# Designing a minibinder for the Streptomyces K structural protein

The target is the K structural protein from Streptomyces.

Target sequence: MSAPSAHPRHGRRFGVDIQPITSTETVTADRAWLMNLHGSGMNTTITLDVTKFTSGTHYVAASGPLMPYHRFKSGLPLGRLTASGLYAPYKADATDGSEVLAGLLATETTFNPTTTKVAAALLVHGQVKTAKLPVALTVPAAEDRTDSIVFTA

Starting binder: SGENRRRLERIVAEMLAELEGLSDEDEEALRAVIEAYWEEALDAGLITVDKEGFVQYWLWYLAQ

Folding the sequences together gives this model.
Amino acid sequence: MSAPSAHPRHGRRFGVDIQPITSTETVTADRAWLMNLHGSGMNTTITLDVTKFTSGTHYVAASGPLMPYHRFKSGLPLGRLTASGLYAPYKADATDGSEVLAGLLATETTFNPTTTKVAAALLVHGQVKTAKLPVALTVPAAEDRTDSIVFTA
Amino acid sequence: SGENRRRLERIVAEMLAELEGLSDEDEEALRAVIEAYWEEALDAGLITVDKEGFVQYWLWYLAQ
Repeated sequence: MSAPSAHPRHGRRFGVDIQPITSTETVTADRAWLMNLHGSGMNTTITLDVTKFTSGTHYVAASGPLMPYHRFKSGLPLGRLTASGLYAPYKADATDGSEVLAGLLATETTFNPTTTKVAAALLVHGQVKTAKLPVALTVPAAEDRTDSIVFTA
Repeated sequence: SGENRRRLERIVAEMLAELEGLSDEDEEALRAVIEAYWEEALDAGLITVDKEGFVQYWLWYLAQ
């Protein structure tokens, strides 16, 4: 009989960490979706509700003591949760406020794996290649968005 | 480098062995052990991760 594999124990929760955010507003390979920020204003500071995001889909999980942080992918489409004012993945079929596109996560954003709220920068202006976003986006109609981004193919 | 990775792996193995003898619910004891090994790895030049990042990673890892 094969022995079952070892499983991580369901454990304790640790408190909320707010880590300092220093972002570089540059066009790089990790921001291949961004065409330019010419004429755009400063990004809006927001807080992400980490519990609404999925490892792999939205962030790369920490992989060891040399890479001990989870890392949100830049360019994630975001919506604002009406009840909390926190930000979550844009979901067109939601009813909690995240069905309204607010903008994109402006930069790669690292956070401690125990953290449930993360300060981040929201990009609300600019030109963006939709096909290069880290998750698929069907750009919503004007009444279902508050951003001023120009999305191109 | 390969040599530095092996040295770090040994430090981590020793840390995990020591943590095995502690209650998962005694966060203060777990943190104290993890912090001591962070200091050893930092002093050996094997990591540049700050203390809180190292501690939070291992506390998260143990809770999985």

All structures here are computed, and the effect of each mutation is inferred from those models rather than measured.

## The binder's loops and third helix

If we introduce methionine in place of the binder's Ile47, in a loop, and leucine in place of Gln56, in helix 3, what we see is looser predicted binding. The starting binder, our parent, has no reliable placement on the target, and neither does this design, so contacts cannot explain the loss.

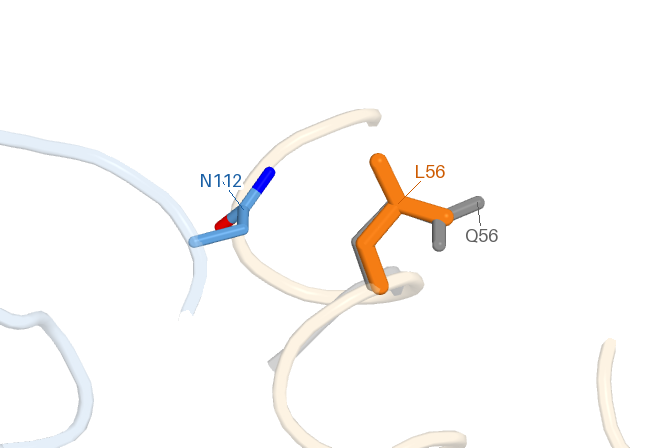
Leucine in place of Gln56 near target Asn112, with the parent overlaid on the new pose; in close-ups, old side chains are gray, new ones orange and target residues blue. In every panel, a dashed line is a polar contact in that particular model; the text counts only contacts that most of the models share.

In the design with proline in place of the binder's Asp24, predicted recognition of the target is about the same. Proline removes a charge and stiffens this loop, but the placement remains uncertain, and we keep the parent.

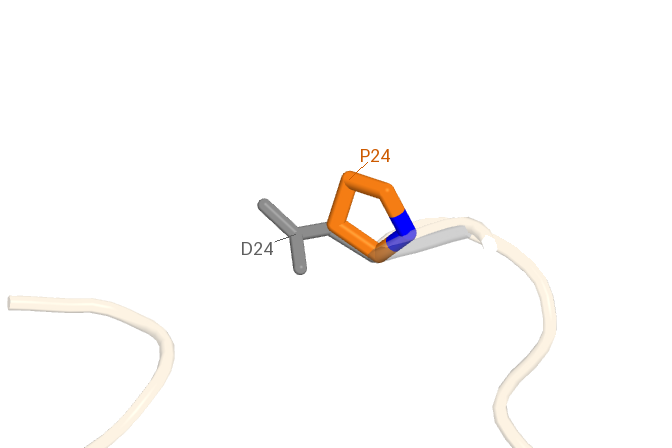
Proline in place of Asp24, with the parent overlaid on the new pose and no target residue close enough to draw.

With isoleucine in place of the binder's loop residue Val49 and tyrosine in place of Trp60 in helix 3, predicted binding weakens. One side chain grows and the other shrinks, but without a trustworthy pose we cannot trace either effect.

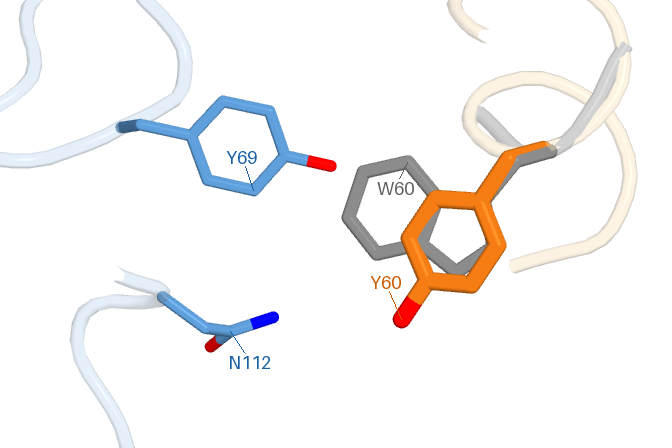
Tyrosine in place of Trp60 near target Tyr69 and Asn112, with the parent overlaid on the new pose.

For predicted binding, glutamine in place of the binder's Asp24 together with glutamate in place of Trp60 is harmful. The loop loses a charge and helix 3 trades a large aromatic ring for one. Again there are no dependable contacts to interpret.

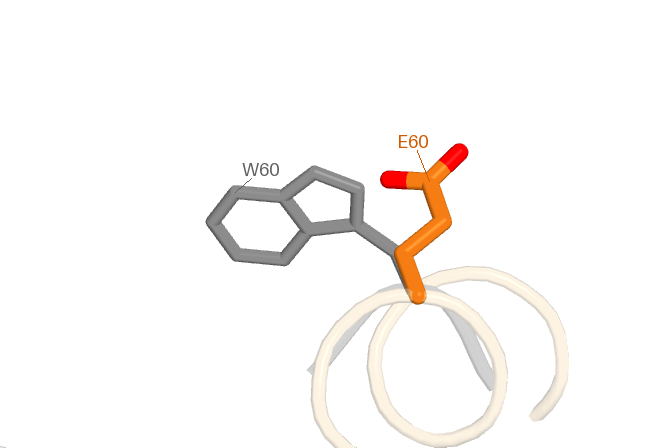
Glutamate in place of Trp60, with the parent overlaid on the new pose and no target residue close enough to draw.

When the only mutation is tyrosine in place of the binder's Trp60, the modelled interaction suffers. The pose is still unsettled, but this design isolates the position: even another aromatic residue falls short of tryptophan. The starting binder remains the parent.

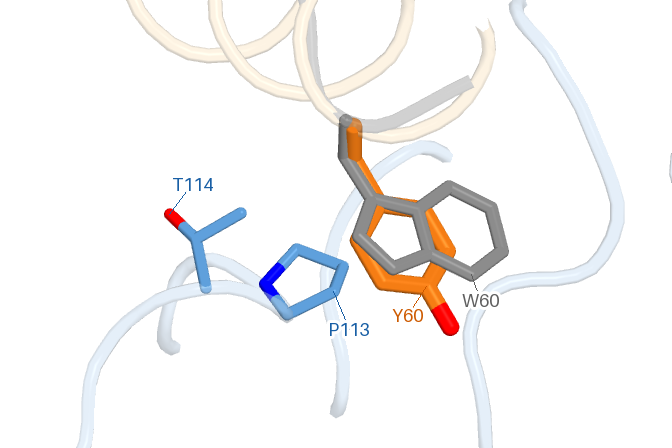
Tyrosine in place of Trp60 near target Pro113 and Thr114, with the parent overlaid on the new pose.

Of the two, the parent and the design with serine in place of the binder's Gln56, the better predicted binder is the new design, by a wide margin. A well-defined pose now appears. Ser56 rests against target Asn112 and hydrogen bonds to target Thr114, including its backbone. A short side chain with a hydroxyl probably lets helix 3 come close to this loop while satisfying its polar groups.

Around it, the binder's Trp60 lies against target His70 and Pro113, and its Tyr57 covers target Ala62, Gly64, Pro65 and Pro68. This design becomes the parent.

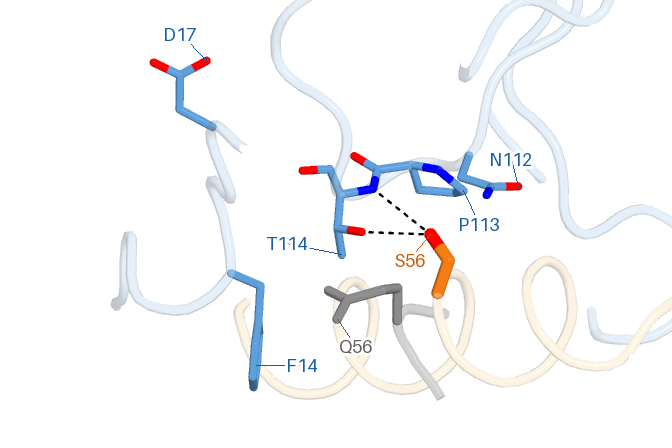
Serine in place of Gln56, with target Phe14, Asp17, Asn112, Pro113 and Thr114.

## Along helices 1 and 3

If we introduce glutamate in place of the binder's Leu59, in helix 3, we see much looser predicted binding. Leu59 only grazes target Thr114, yet with glutamate the pose becomes unreliable. So small a contact hardly explains this, although a negative charge may be unwelcome here.

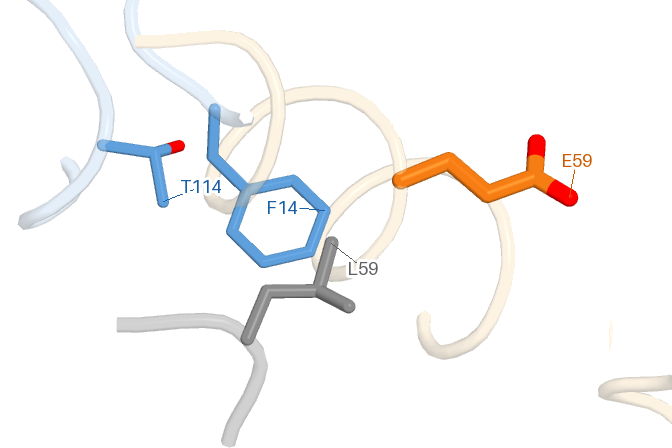
Glutamate in place of Leu59, overlaid on the parent's pose, with target Phe14 and Thr114.

In the design with isoleucine in place of the binder's Val12, in helix 1, and phenylalanine in place of Leu62, in helix 3, predicted recognition is poorer. Neither original residue touches the target consistently, nor does Phe62. Ile12 reaches target Pro65, but the binder shifts and its Phe54 loses that same proline. The exchange may be a poor one, though we cannot assign it to either mutation.

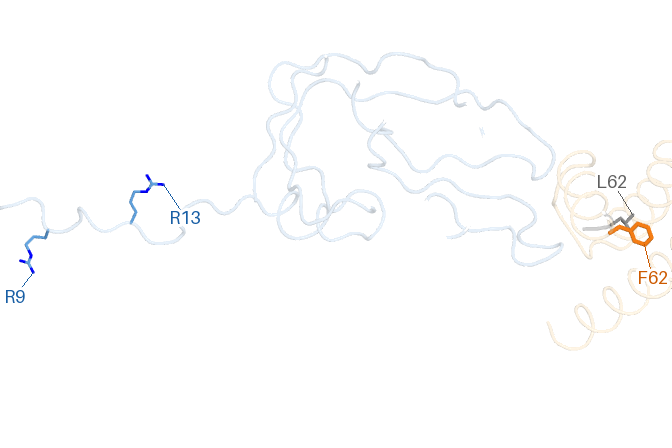
Phenylalanine in place of Leu62, with target Arg9 and Arg13.

With arginine in place of the binder's Leu59, predicted binding holds steady. The pose moves, and arginine brushes target Thr114 just as leucine does. Since a positive charge is tolerated, glutamate's cost more likely reflects its negative charge than the loss of leucine. We keep the Ser56 parent.

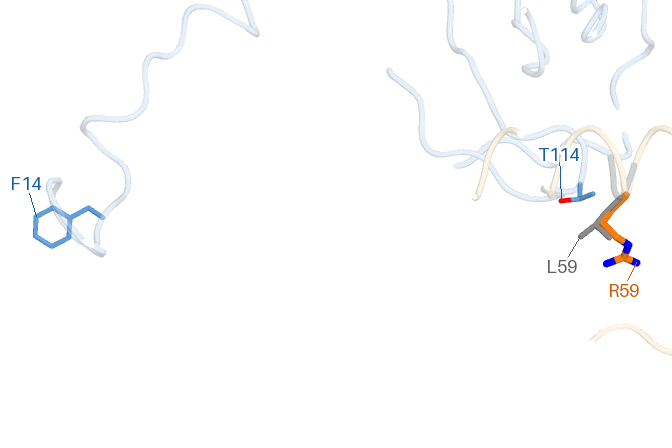
Arginine in place of Leu59, with target Phe14 and Thr114.

For predicted binding, histidine in place of the binder's Ser56 together with phenylalanine in place of Trp60 is very harmful. The parent's hydrogen bonds to target Thr114 and packing against target His70 and Pro113 give way to an uncertain placement. Histidine may be too bulky, and phenylalanine may cover too little surface, but their effects are not separated.

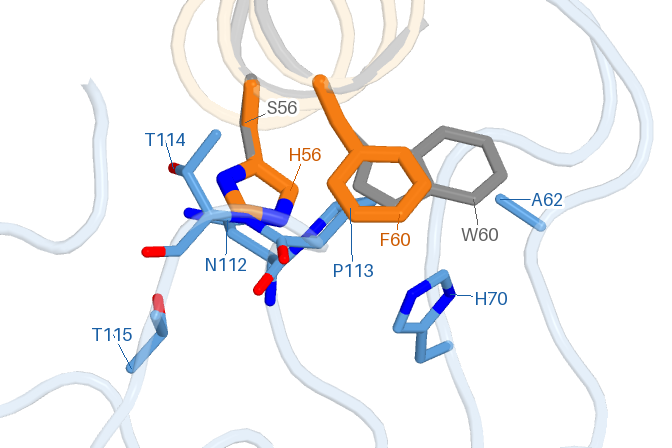
Histidine in place of Ser56 and phenylalanine in place of Trp60, overlaid on the parent's pose, with target Ala62, His70 and Asn112 to Thr115.

## Around the target's Pro65 loop

With phenylalanine in place of the binder's loop residue Val49, the modelled interaction suffers badly. Valine sits against target Leu66 and Pro68. Phenylalanine keeps these and adds target Pro65 and Tyr69, while the binder's Tyr57 gains a hydrogen bond to the backbone of target Gly64. However, the binder shifts, its Ile47 leaves target Leu66, and its Phe54 leaves target Pro65. The larger ring seems to displace its neighbours, a reminder that new contacts can come at the expense of the overall fit.

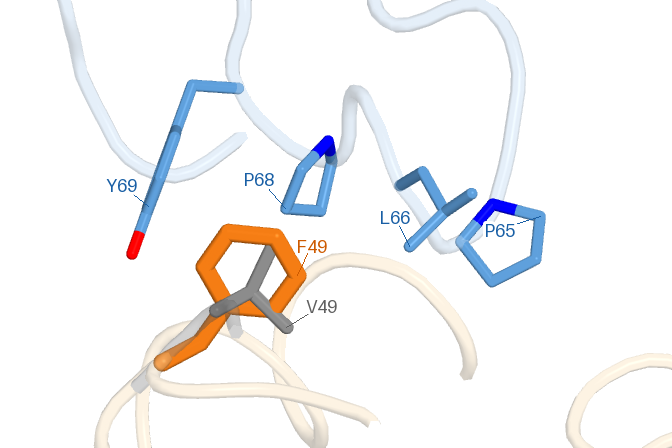
Phenylalanine in place of Val49, with target Pro65, Leu66, Pro68 and Tyr69.

Of the two, the parent and the design with lysine in place of the binder's Leu30 and tyrosine in place of Phe54, the better predicted binder is the new design. Position 30, in helix 2, makes no lasting contact with the target before or after. In helix 3, Tyr54 stays against target Pro65, a pairing that suits an aromatic face and a proline ring. The pose shifts, but these contacts do not explain the gain or show which mutation supplies it. Both pass into the new parent.

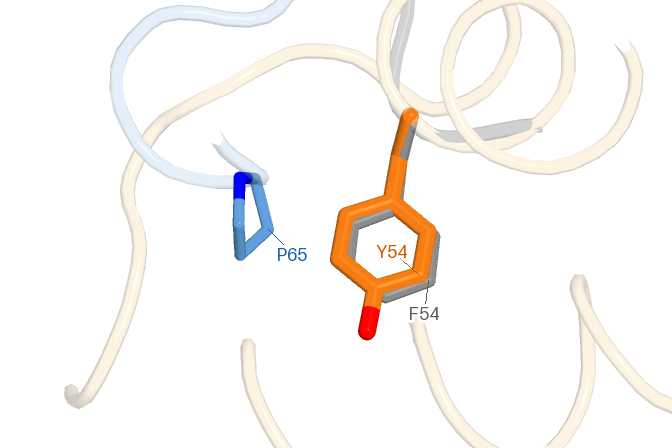
Tyrosine in place of Phe54 beside target Pro65, with the parent overlaid on the new pose.

If we introduce phenylalanine in place of the binder's Tyr57 and glutamate in place of Tyr61, both in helix 3, we see far looser predicted binding. In the parent, Tyr57 covers target Ala62, Gly64, Pro65 and Pro68, while Tyr61 has no consistent target contact. The new design has no reliable pose, and alone it cannot tell us whether the missing hydroxyl or the change to glutamate is responsible.

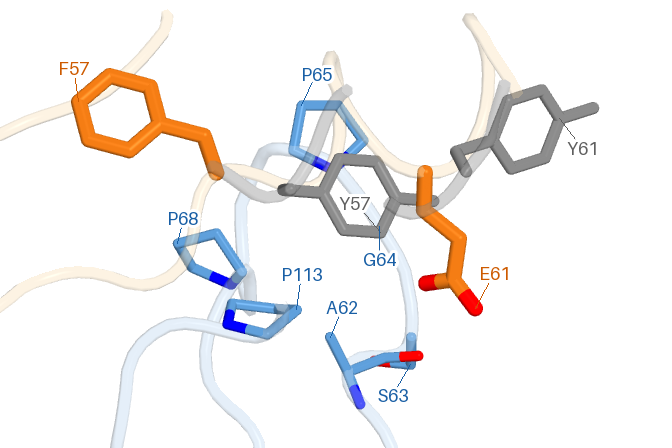
Phenylalanine in place of Tyr57 and glutamate in place of Tyr61, overlaid on the parent's pose, with target Ala62 to Pro65, Pro68 and Pro113.

In the design with phenylalanine in place of both the binder's Leu8, in helix 1, and its Tyr57, predicted recognition is better. The pose adjusts, and where Leu8 touches only target Leu66, Phe8 also reaches Pro65. Phe57 covers the same target residues as tyrosine. Broader nonpolar packing at position 8 is a plausible source of the gain, although neither mutation is tested alone. Because Phe57 is acceptable here, suspicion for the previous loss falls on Glu61. This design becomes the parent.

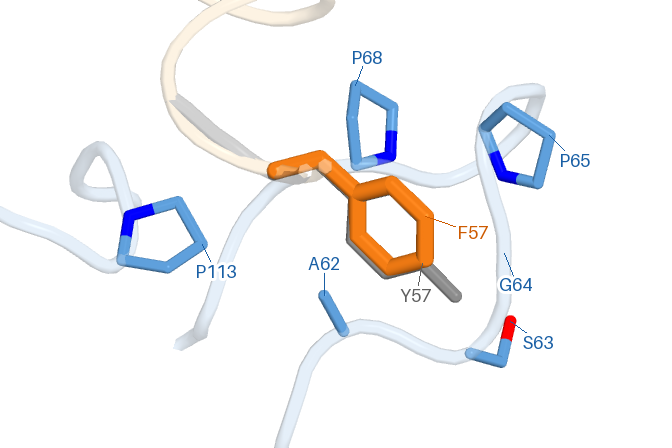
Phenylalanine in place of Tyr57, with target Ala62 to Pro65, Pro68 and Pro113.

## Helix 3 between the target's loops

With glutamine in place of the binder's Ser56, predicted binding weakens sharply. Glutamine still touches target Asn112 and hydrogen bonds to target Thr114, but the bond to that threonine's backbone disappears and the pose shifts. Polarity is evidently not enough: serine's short reach probably sets the right spacing from the loop.

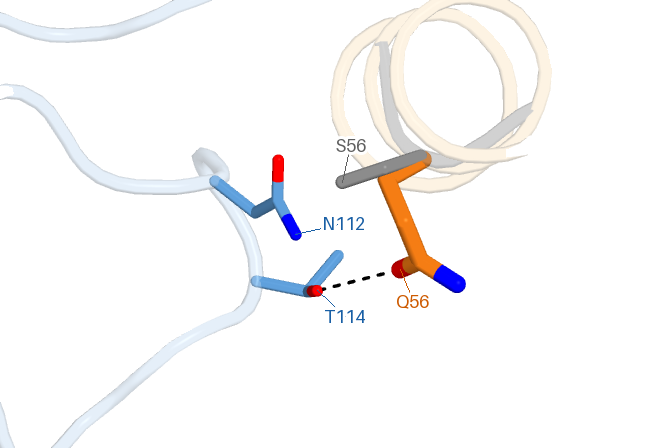
Glutamine in place of Ser56 near target Asn112 and Thr114, with the parent overlaid on the new pose.

For predicted binding, isoleucine in place of the binder's Tyr54 together with tyrosine in place of Phe57 is very harmful. Both parent rings lie against target Pro65, whereas this design cannot be placed reliably. Earlier parents accommodate Tyr57, so the likelier cause is branched isoleucine replacing a flat ring at 54, though a poor match between Tyr57 and Phe8 is not excluded. The parent stands.

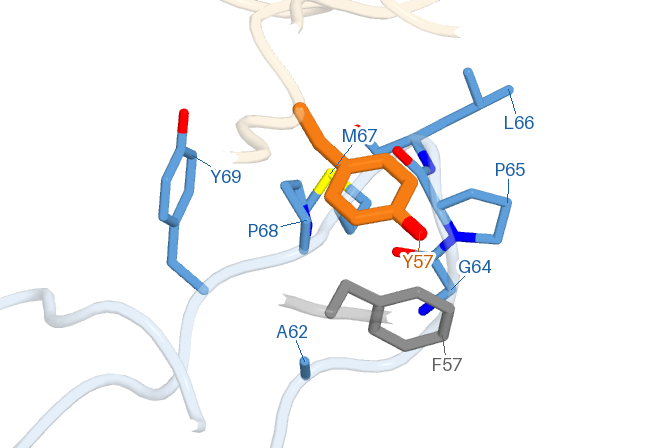
Tyrosine in place of Phe57, overlaid on the parent's pose, with target Ala62 and Gly64 to Tyr69.

## What the target asks of a binder

The best design carries Phe8, Lys30, Tyr54, Ser56 and Phe57. It has a confidently modelled interface and is predicted to bind far better than the starting binder.

Final binder: SGENRRRFERIVAEMLAELEGLSDEDEEAKRAVIEAYWEEALDAGLITVDKEGYVSFWLWYLAQ

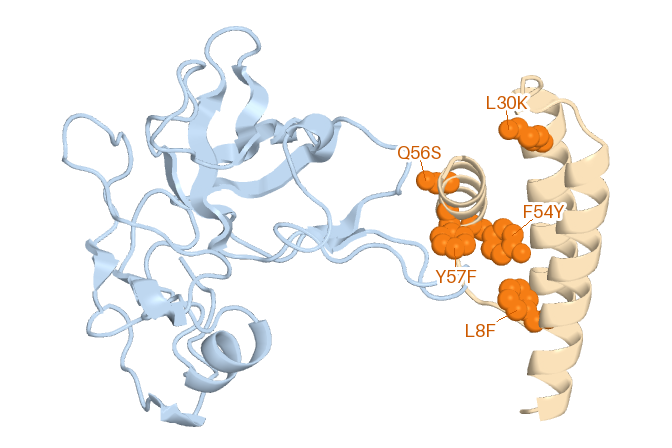
The final complex, with the target pale blue, the binder pale orange and side chains that differ from the start shown as orange spheres.

The predictions favor a largely nonpolar cover for the target loop around Pro65. The binder's Phe8, Tyr54, Phe57 and Trp58 gather at that proline, and either phenylalanine or tyrosine can serve at 54 and 57. In the binder's loop, Ile47 meets target Leu66, compact Val49 meets target Leu66 and Pro68, and Asp50 hydrogen bonds to target Tyr69.

At the target's Asn112 to Thr114 loop, they favor small, polar serine at binder position 56, the clearest single gain, with tryptophan at 60 spanning target His70 and Pro113. Binder position 59 accepts leucine or arginine.

They argue against glutamine at binder position 56, phenylalanine at 49, glutamate at 59 and tyrosine at 60. With less certainty, because the mutations come in pairs, they also disfavor other bulky residues at 56, isoleucine at 54 and glutamate at 61.